# A nanobody against an HTH cro/C1-type domain-containing protein

Our target is an HTH cro/C1-type domain-containing protein.

Target sequence: MSIKEAIDFLKQRGRFDSYAALARAAGMDRIRMQNIRAGVASPSVKEEFALAEACGMKPADAVALLEAAKDPESRSFWKKYSEVFRRPLNAPNRGRLLKA

Starting nanobody, numbered sequentially along its chain: QVQLVESGGGLVQAGGSLRLSCAASGSVSSISSTGWYRQAPGKERELVAAIIISSGFTYYADSVKGRFTISRDNAKNTVYLQMNSLKPEDTAVYYCAAEIKSTGRLYWGQGTQVTVSS

Computed backbone of the complex, before any changes:
Amino acid sequence: MSIKEAIDFLKQRGRFDSYAALARAAGMDRIRMQNIRAGVASPSVKEEFALAEACGMKPADAVALLEAAKDPESRSFWKKYSEVFRRPLNAPNRGRLLKA
Amino acid sequence: QVQLVESGGGLVQAGGSLRLSCAASGSVSSISSTGWYRQAPGKERELVAAIIISSGFTYYADSVKGRFTISRDNAKNTVYLQMNSLKPEDTAVYYCAAEIKSTGRLYWGQGTQVTVSS
Repeated sequence: MSIKEAIDFLKQRGRFDSYAALARAAGMDRIRMQNIRAGVASPSVKEEFALAEACGMKPADAVALLEAAKDPESRSFWKKYSEVFRRPLNAPNRGRLLKA
Repeated sequence: QVQLVESGGGLVQAGGSLRLSCAASGSVSSISSTGWYRQAPGKERELVAAIIISSGFTYYADSVKGRFTISRDNAKNTVYLQMNSLKPEDTAVYYCAAEIKSTGRLYWGQGTQVTVSS
């Protein structure tokens, strides 16, 4: 999963109608978002937390997704953390994707 | 601090070519990437092409793939955009921007007008 694909997932999860809207909600410059999706920049950890908040995701889940996209060799590490933190993701009202 | 100076814009007939230059000065070693962006009247500024300085990775918007080429002269700290097969829809103000390694901050040039007549 690329950084672009991870951002696309976050946009869909947060129900934003544009990447500019996602960027605004996360306090990010629109051009910064374009550059990240183009593969010419990587999100900082601070930006990953802001994206999590904008999308109604637990920070651990959004950070794990984005960090694994930044460094594919770390995917198995982040997948472990995401699965651990995702068990509490059955908590209601994080979005319809969290309802089981 | 980074300063960027664009040059090479102008009026050109459809099908023609232009080469834009973006000369960087100041703290140039702090630049991680340089990109070209354009803004047509009534539209938002959009990324056209970019290059990562360390790896040479290049990005092109779909609308310019195969027609535009981004390149860099390391000795001159200058990034070029070769624009071939120009179309009237390429008419815009073209800006270069440089991203800083440590902060992700963008420094912008003043822009150069490109006008493509039919």

Every structure here, and every gain, loss or tie in binding, is a computed estimate rather than a measurement.

## CDR3 and the target helix

We begin with L106->P, which is predicted to make the nanobody bind the target worse. In the template, our best design so far, this CDR3 leucine rests against I31 in a target helix. With proline, the complex has no reliable arrangement. Proline has less reach and constrains the backbone, and either could be the trouble, so we keep leucine.

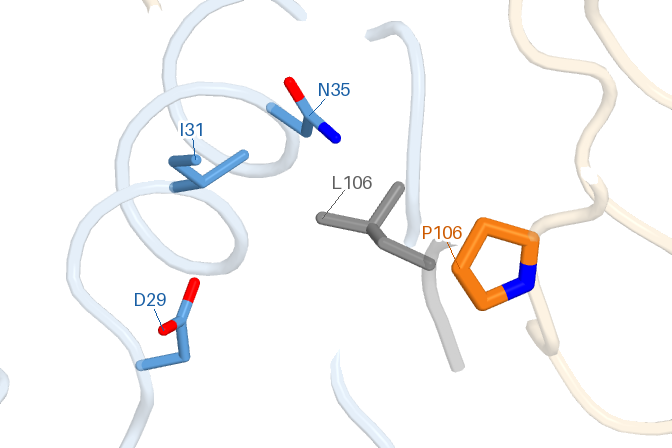
L106->P near target D29, I31 and N35, with the old side chain in gray, the new one in orange and target residues in blue. Dashes in these pictures mark polar contacts in a single prediction; the text goes by what most predictions agree on, which may be fewer bonds.

Once S33->D + F57->Y + E99->I is considered, binding is expected to decrease relative to the template. Binder S33 in CDR1 grazes target V40, F57 in CDR2 packs against it, and E99 in CDR3 forms a salt bridge with target R32. The variant cannot be placed with confidence. Isoleucine cannot pair with arginine's charge, which is a plausible cost, though any of these mutations could contribute.

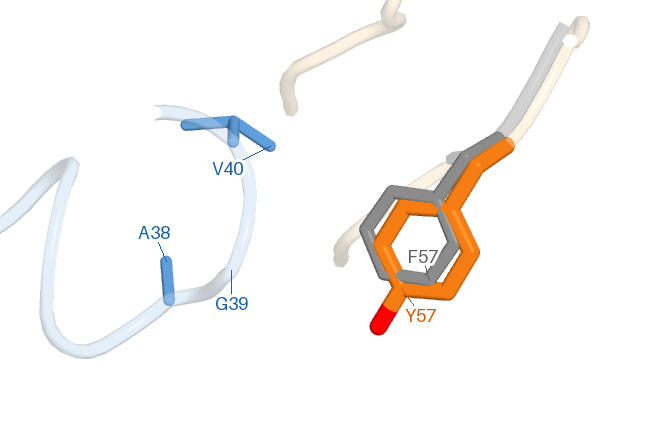
F57->Y, laid onto the template's pose, with target A38, G39 and V40.

## The binder loops around target V40

In simulations, S33->A + I52->L + L106->H is predicted to bind less favorably than the template. The original S33 and CDR2's I52 both meet V40, in a target loop, while L106 meets target I31. No dependable pose emerges. Leucine is as greasy as isoleucine but branches differently, and histidine is more polar than leucine, so both shape and polarity are suspects.

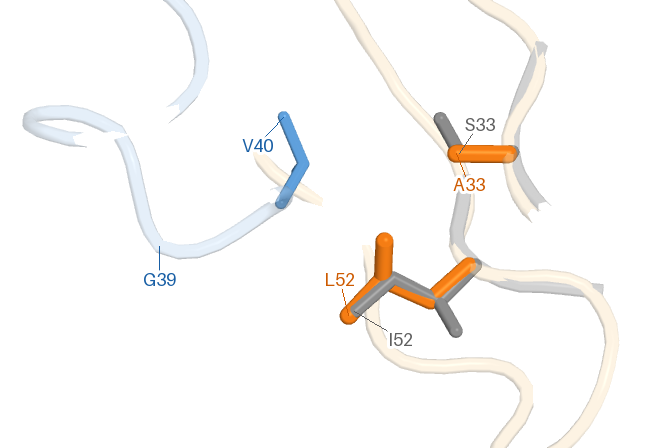
I52->L + S33->A, overlaid on the template's pose, with target G39 and V40.

Next, S55->T is predicted to make the nanobody bind better. This CDR2 position has no persistent contact with the target as either serine or threonine, so the contacts do not explain the gain. Threonine's extra methyl group might influence how the loop sits, but that is a guess. We carry T55 forward in the new template.

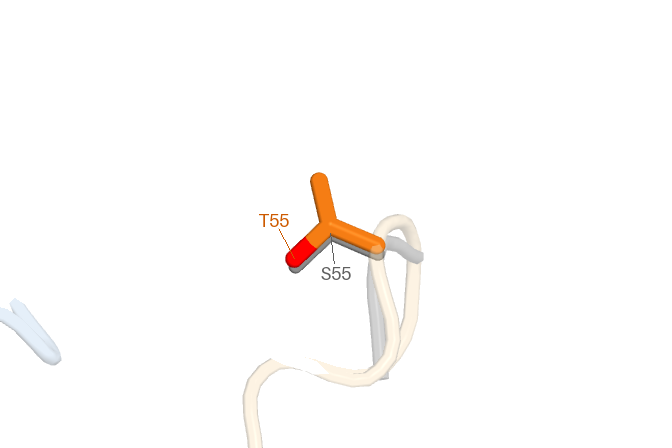
S55->T, with no target residue close enough to be drawn.

With I52->M + G104->D, we expect binding to fall far below the template's. Binder I52 lies against target V40, and G104 in CDR3 just brushes target R32. An aspartate near an arginine sounds attractive, yet the variant has no convincing pose. It gives up glycine's backbone freedom and trades a compact isoleucine for a floppy methionine, and we cannot separate those effects.

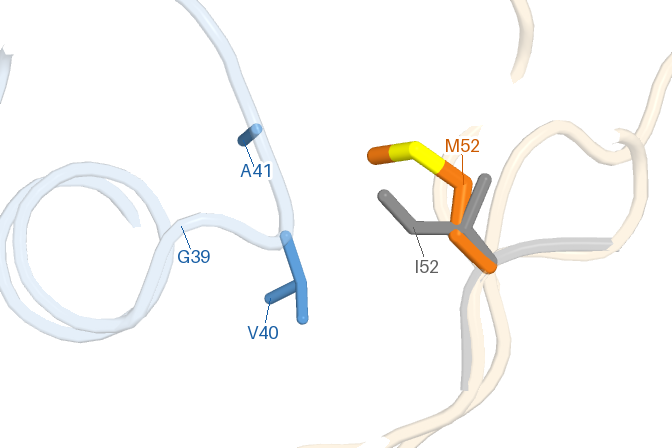
I52->M, placed on the template's pose, with target G39, V40 and A41.

The S33->W + L106->T variant is computed to bind much less favorably than the template. Serine's light touch on target V40 and leucine's packing on target I31 give way to an uncertain complex. Tryptophan's broad double ring may be hard to accommodate, or threonine may offer I31 too little nonpolar surface. The template stays.

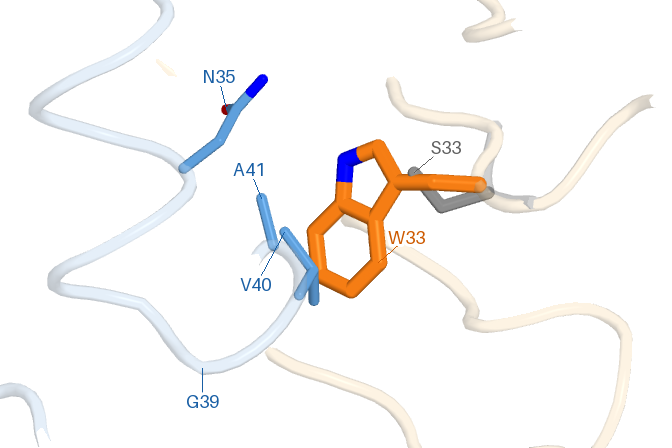
S33->W, laid onto the template's pose, with target N35, G39, V40 and A41.

A50->Y + I52->H + Y59->D is predicted to make binding far worse. These are all CDR2 residues: A50 and I52 pack on target V40, and Y59 on target A38. The variant finds no trustworthy fit. Those target side chains are small and nonpolar, so I suspect that adding bulk at 50, polarity at 52 and charge at 59 spoils a close match.

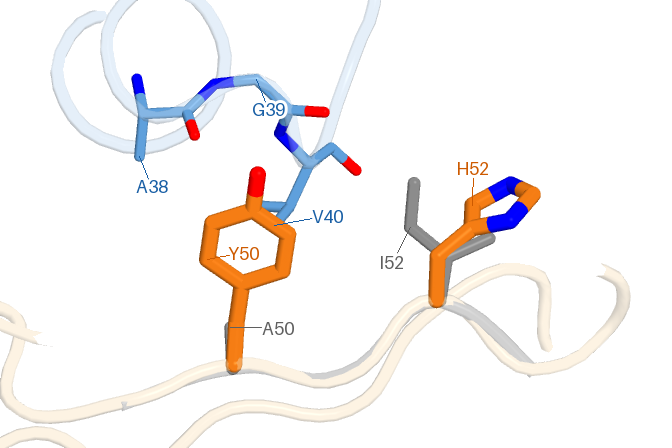
A50->Y + I52->H, overlaid on the template's pose, with target A38, G39 and V40.

## The nonpolar contacts at target I31 and V40

For S33->T + I52->E + L106->T, binding is expected to drop sharply relative to the template. The original residues at 33 and 52 touch target V40, and the one at 106 touches target I31. Afterwards the pose is unresolved. A glutamate pressed against valine would shed water without gaining a charged partner, which makes it a reasonable suspect, though it is not tested alone.

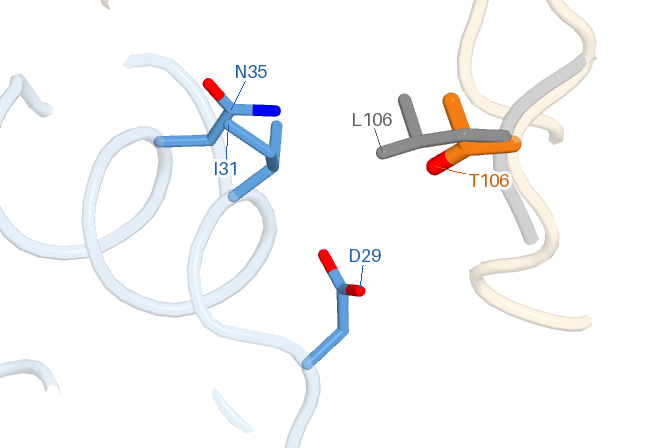
L106->T, placed on the template's pose, with target D29, I31 and N35.

In simulations, S33->G + L106->P is predicted to bind far less favorably than the template. We remove the serine side chain that skims target V40 and replace the leucine on target I31, and no firm pose results. Proline at 106 is already unfavorable by itself in the starting design, so it probably contributes here. Glycine's share is unclear.

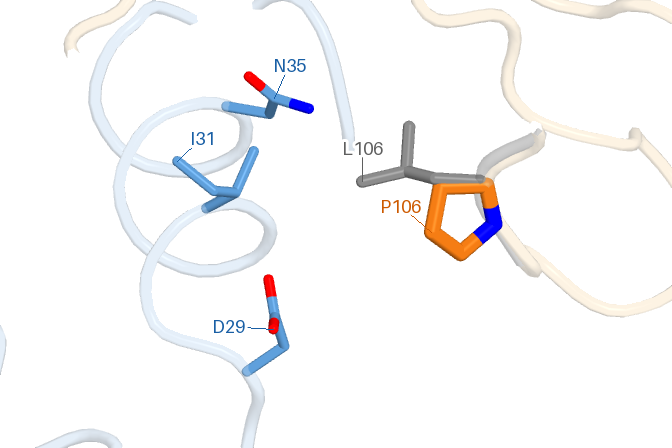
L106->P, laid onto the template's pose, with target D29, I31 and N35.

S33->R + I52->L + G104->R makes the predicted binding far worse. In the template, S33 and I52 meet target V40, while G104 lightly touches target R32. The variant's position on the target is uncertain. We have put long, charged side chains at two previously small positions and reshaped residue 52, so this says little about any one of them.

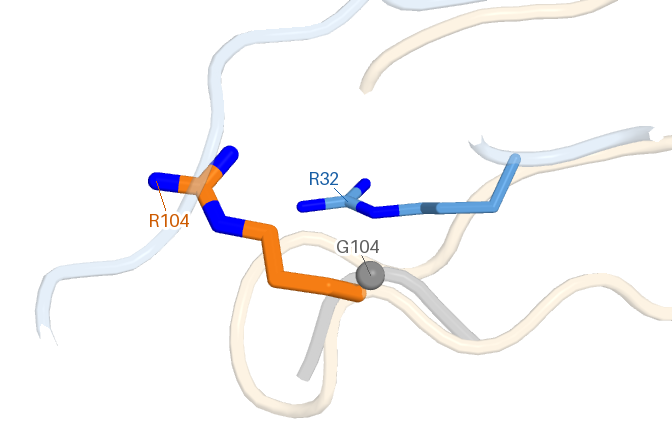
G104->R, overlaid on the template's pose, with target R32.

Once we consider I52->T + L106->E, expected binding decreases steeply from the template's level. Both original side chains make hydrocarbon contacts, I52 with target V40 and L106 with target I31. Both replacements are more polar, and the complex has no credible arrangement. Target D29 is also near position 106, so repulsion between acids might add to the cost.

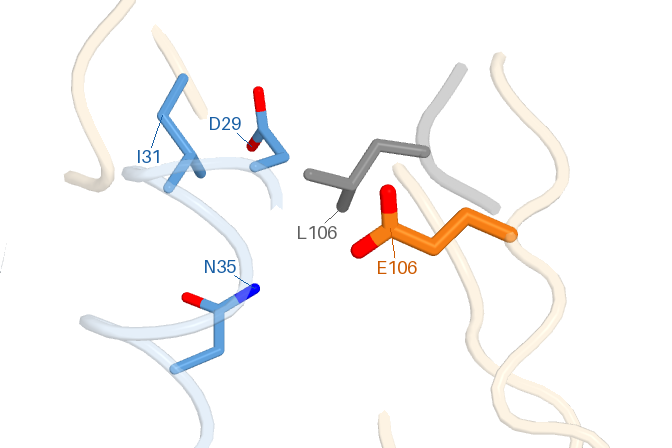
L106->E with target D29, I31 and N35.

## Around target R32 and A38

The modelled F57->S + E99->W variant binds much less favorably than the template. Binder F57 covers target G39 and V40, and E99 pairs with target R32. With the mutations, we get no reliable pose. Serine cannot supply a ring's flat surface, and tryptophan cannot supply a negative charge, so the loss may come from either side.

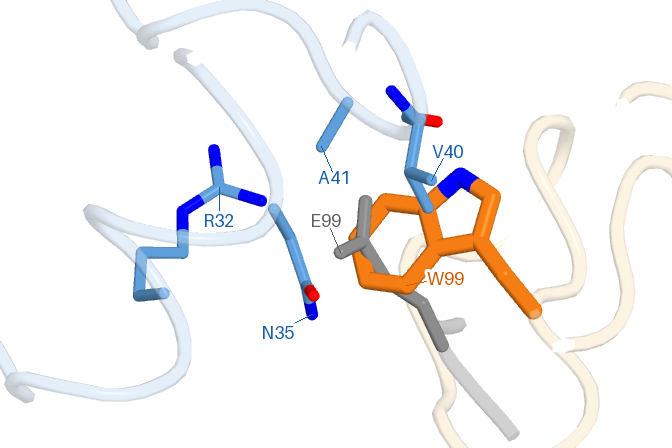
E99->W with target R32, N35, V40 and A41.

A50->S + Y59->F + G104->N is predicted to make the nanobody bind far worse. The template has A50 on target V40, Y59 on target A38 and G104 at the edge of target R32. The changes look modest: a hydroxyl added, a hydroxyl removed and a glycine given a side chain. Even so, the pose becomes uncertain, and the contacts do not tell us why.

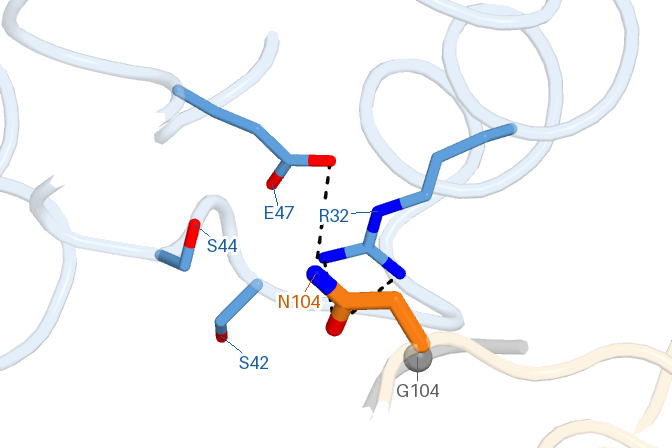
G104->N with target R32, S42, S44 and E47.

With Y59->N, binding is expected to decrease greatly relative to the template. Tyrosine packs against target A38, whereas the asparagine variant has no well-defined placement. Because this is a single mutation, we can assign the loss to position 59. A short, polar amide is probably a poor substitute for tyrosine's broad side chain against alanine's methyl group.

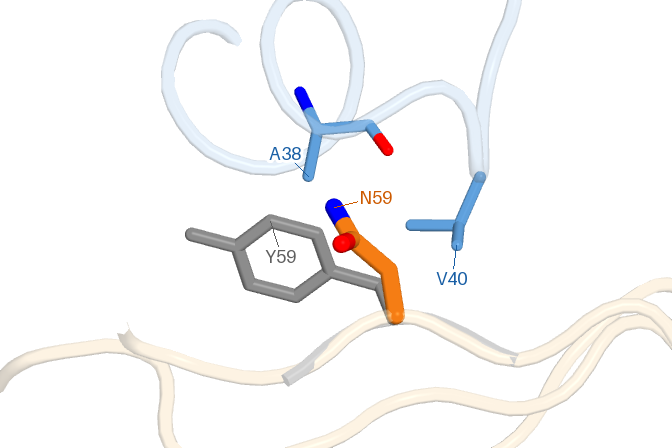
Y59->N, placed on the template's pose, with target A38 and V40.

In simulations, Y59->I + G104->W is predicted to bind far less favorably than the template. Again we replace the tyrosine on target A38, along with the glycine that grazes target R32, and again no dependable pose appears. Isoleucine is nonpolar but lacks tyrosine's shape and reach. That may matter, although tryptophan's bulk in CDR3 could equally be responsible.

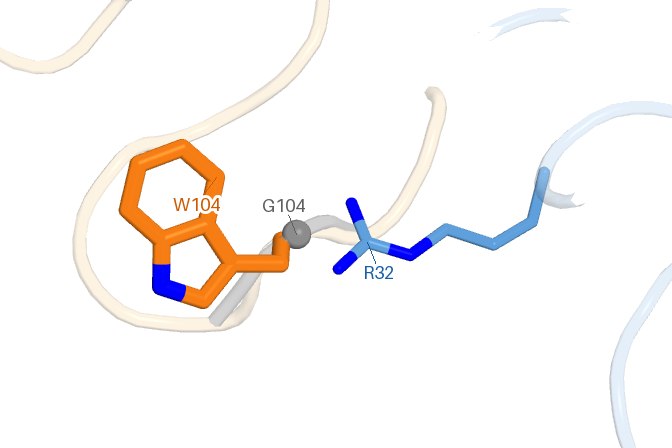
G104->W, laid onto the template's pose, with target R32.

## CDR1, CDR3 and the target surface from R32 to A41

S33->K is predicted to make binding far worse. Serine only just reaches target V40, and with lysine the complex cannot be confidently modelled. So even a marginal contact can mark a sensitive position. The likely difficulty is bringing a charged amine up to nonpolar target V40 and A41. We keep the template.

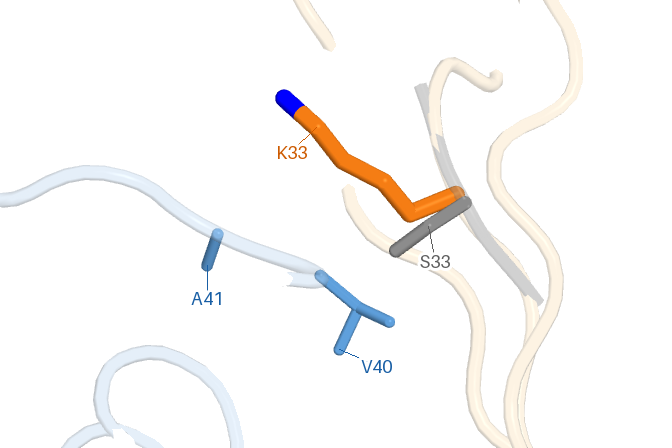
S33->K, overlaid on the template's pose, with target V40 and A41.

Once E99->D + G104->K is considered, binding is expected to increase relative to the template. The shorter aspartate loses glutamate's salt bridge and only brushes target R32 and A41. Meanwhile, lysine packs against R32, which glycine hardly reached. Both are positive, so the contact presumably uses their hydrocarbon stretches. That packing may outweigh the lost bridge, but neither mutation is tested alone. Both enter the template.

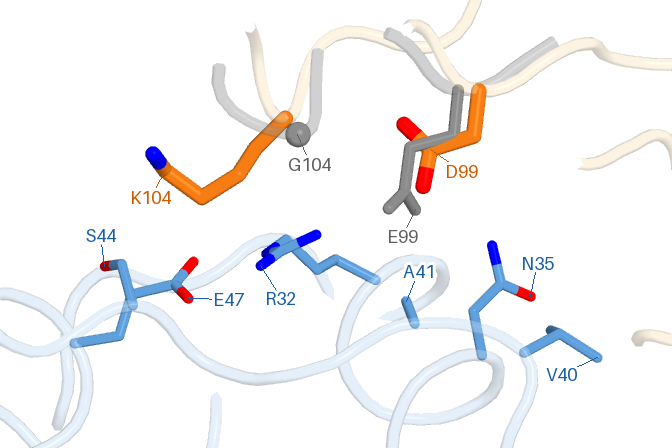
E99->D + G104->K with target R32, N35, V40, A41, S44 and E47.

The T34->I variant is computed to bind about as favorably as the template. This CDR1 residue makes no lasting contact with the target before or after the mutation. Both side chains branch close to the backbone, which may make the swap easy to tolerate. With no clear gain, the template keeps threonine.

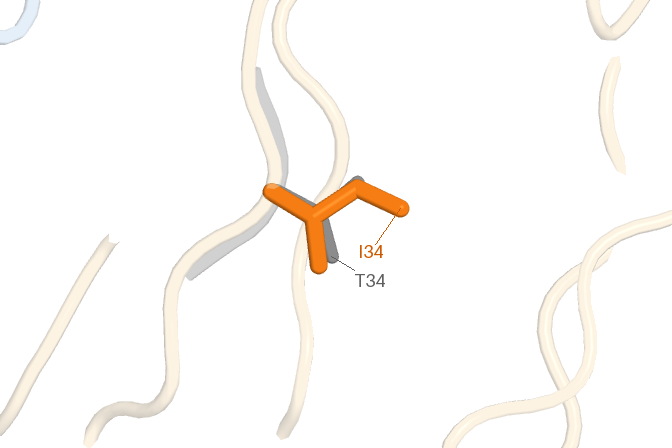
T34->I, with no target residue near enough to be shown.

S33->F + T34->I + D99->E is predicted to make the nanobody bind better. Where serine skimmed target V40, phenylalanine packs on both V40 and N35. Glutamate restores the salt bridge to target R32 in place of aspartate's glancing contacts. Binder I34 makes no steady contact, and elsewhere L106 loses its packing on target I31. Since T34->I is neutral alone, the ring and the bridge are the likelier contributors, though we cannot divide the credit. All three mutations are kept.

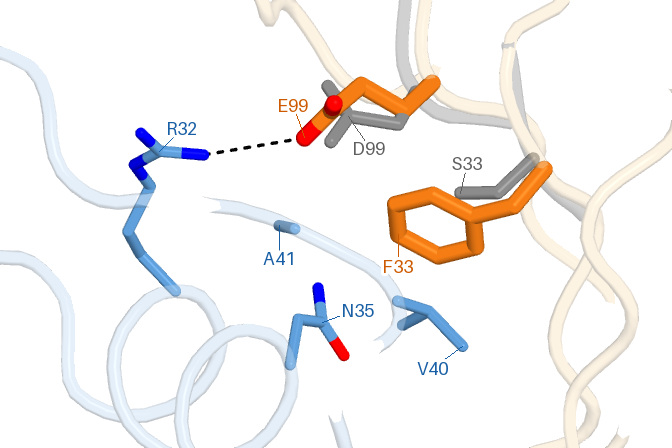
S33->F + D99->E with target R32, N35, V40 and A41.

## What this target wants from a binder

That design is the best overall, and it is predicted to bind far better than the starting nanobody, with a confidently modelled interface. It carries S33->F + T34->I + S55->T + G104->K, and position 99 is back to glutamate.

Final sequence: QVQLVESGGGLVQAGGSLRLSCAASGSVSSISFIGWYRQAPGKERELVAAIIISTGFTYYADSVKGRFTISRDNAKNTVYLQMNSLKPEDTAVYYCAAEIKSTKRLYWGQGTQVTVSS

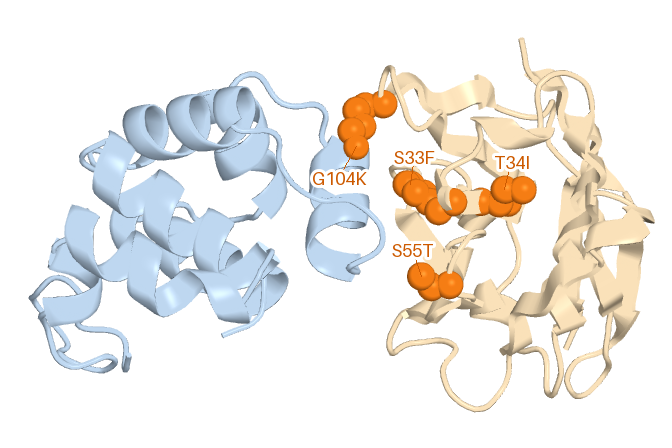
The whole final complex, with the target in pale blue, the binder in pale orange and side chains that differ from the start as orange spheres.

Along the target helix, the modelled interface leans on the nanobody's framework. Binder Y37 and W108 pack on target I31, and Y37 also packs against and hydrogen-bonds to N35. Binder E44 packs on target R30 and forms a salt bridge with it. Binder R45 makes a backbone hydrogen bond with R30, and L47 makes one with Q34, which it also packs against. These positions are never mutated, so we do not know what else they tolerate.

Around target A38, G39 and V40, the predictions favor closely fitted nonpolar and aromatic side chains: F33, a small A50, a branched I52, F57 and Y59. The clearest things to avoid are lysine at 33 and asparagine at 59. Bulk alone does not seem to be enough, since the design with tryptophan at 33 fares poorly. Every design altering 50, 52, 57 or 59 also loses ground, though mostly with several mutations at once.

Near target R32, the predictions favor E99, an acid long enough to form the salt bridge, although one improved design does without that bridge. Lysine is the only replacement at 104 found in an improved design, but its packing on R32 is not among the final interface's main contacts. At 106, the predictions favor keeping leucine and avoiding proline, even though its contact with target I31 is gone by the end. They also favor threonine at 55, for reasons the contacts do not reveal.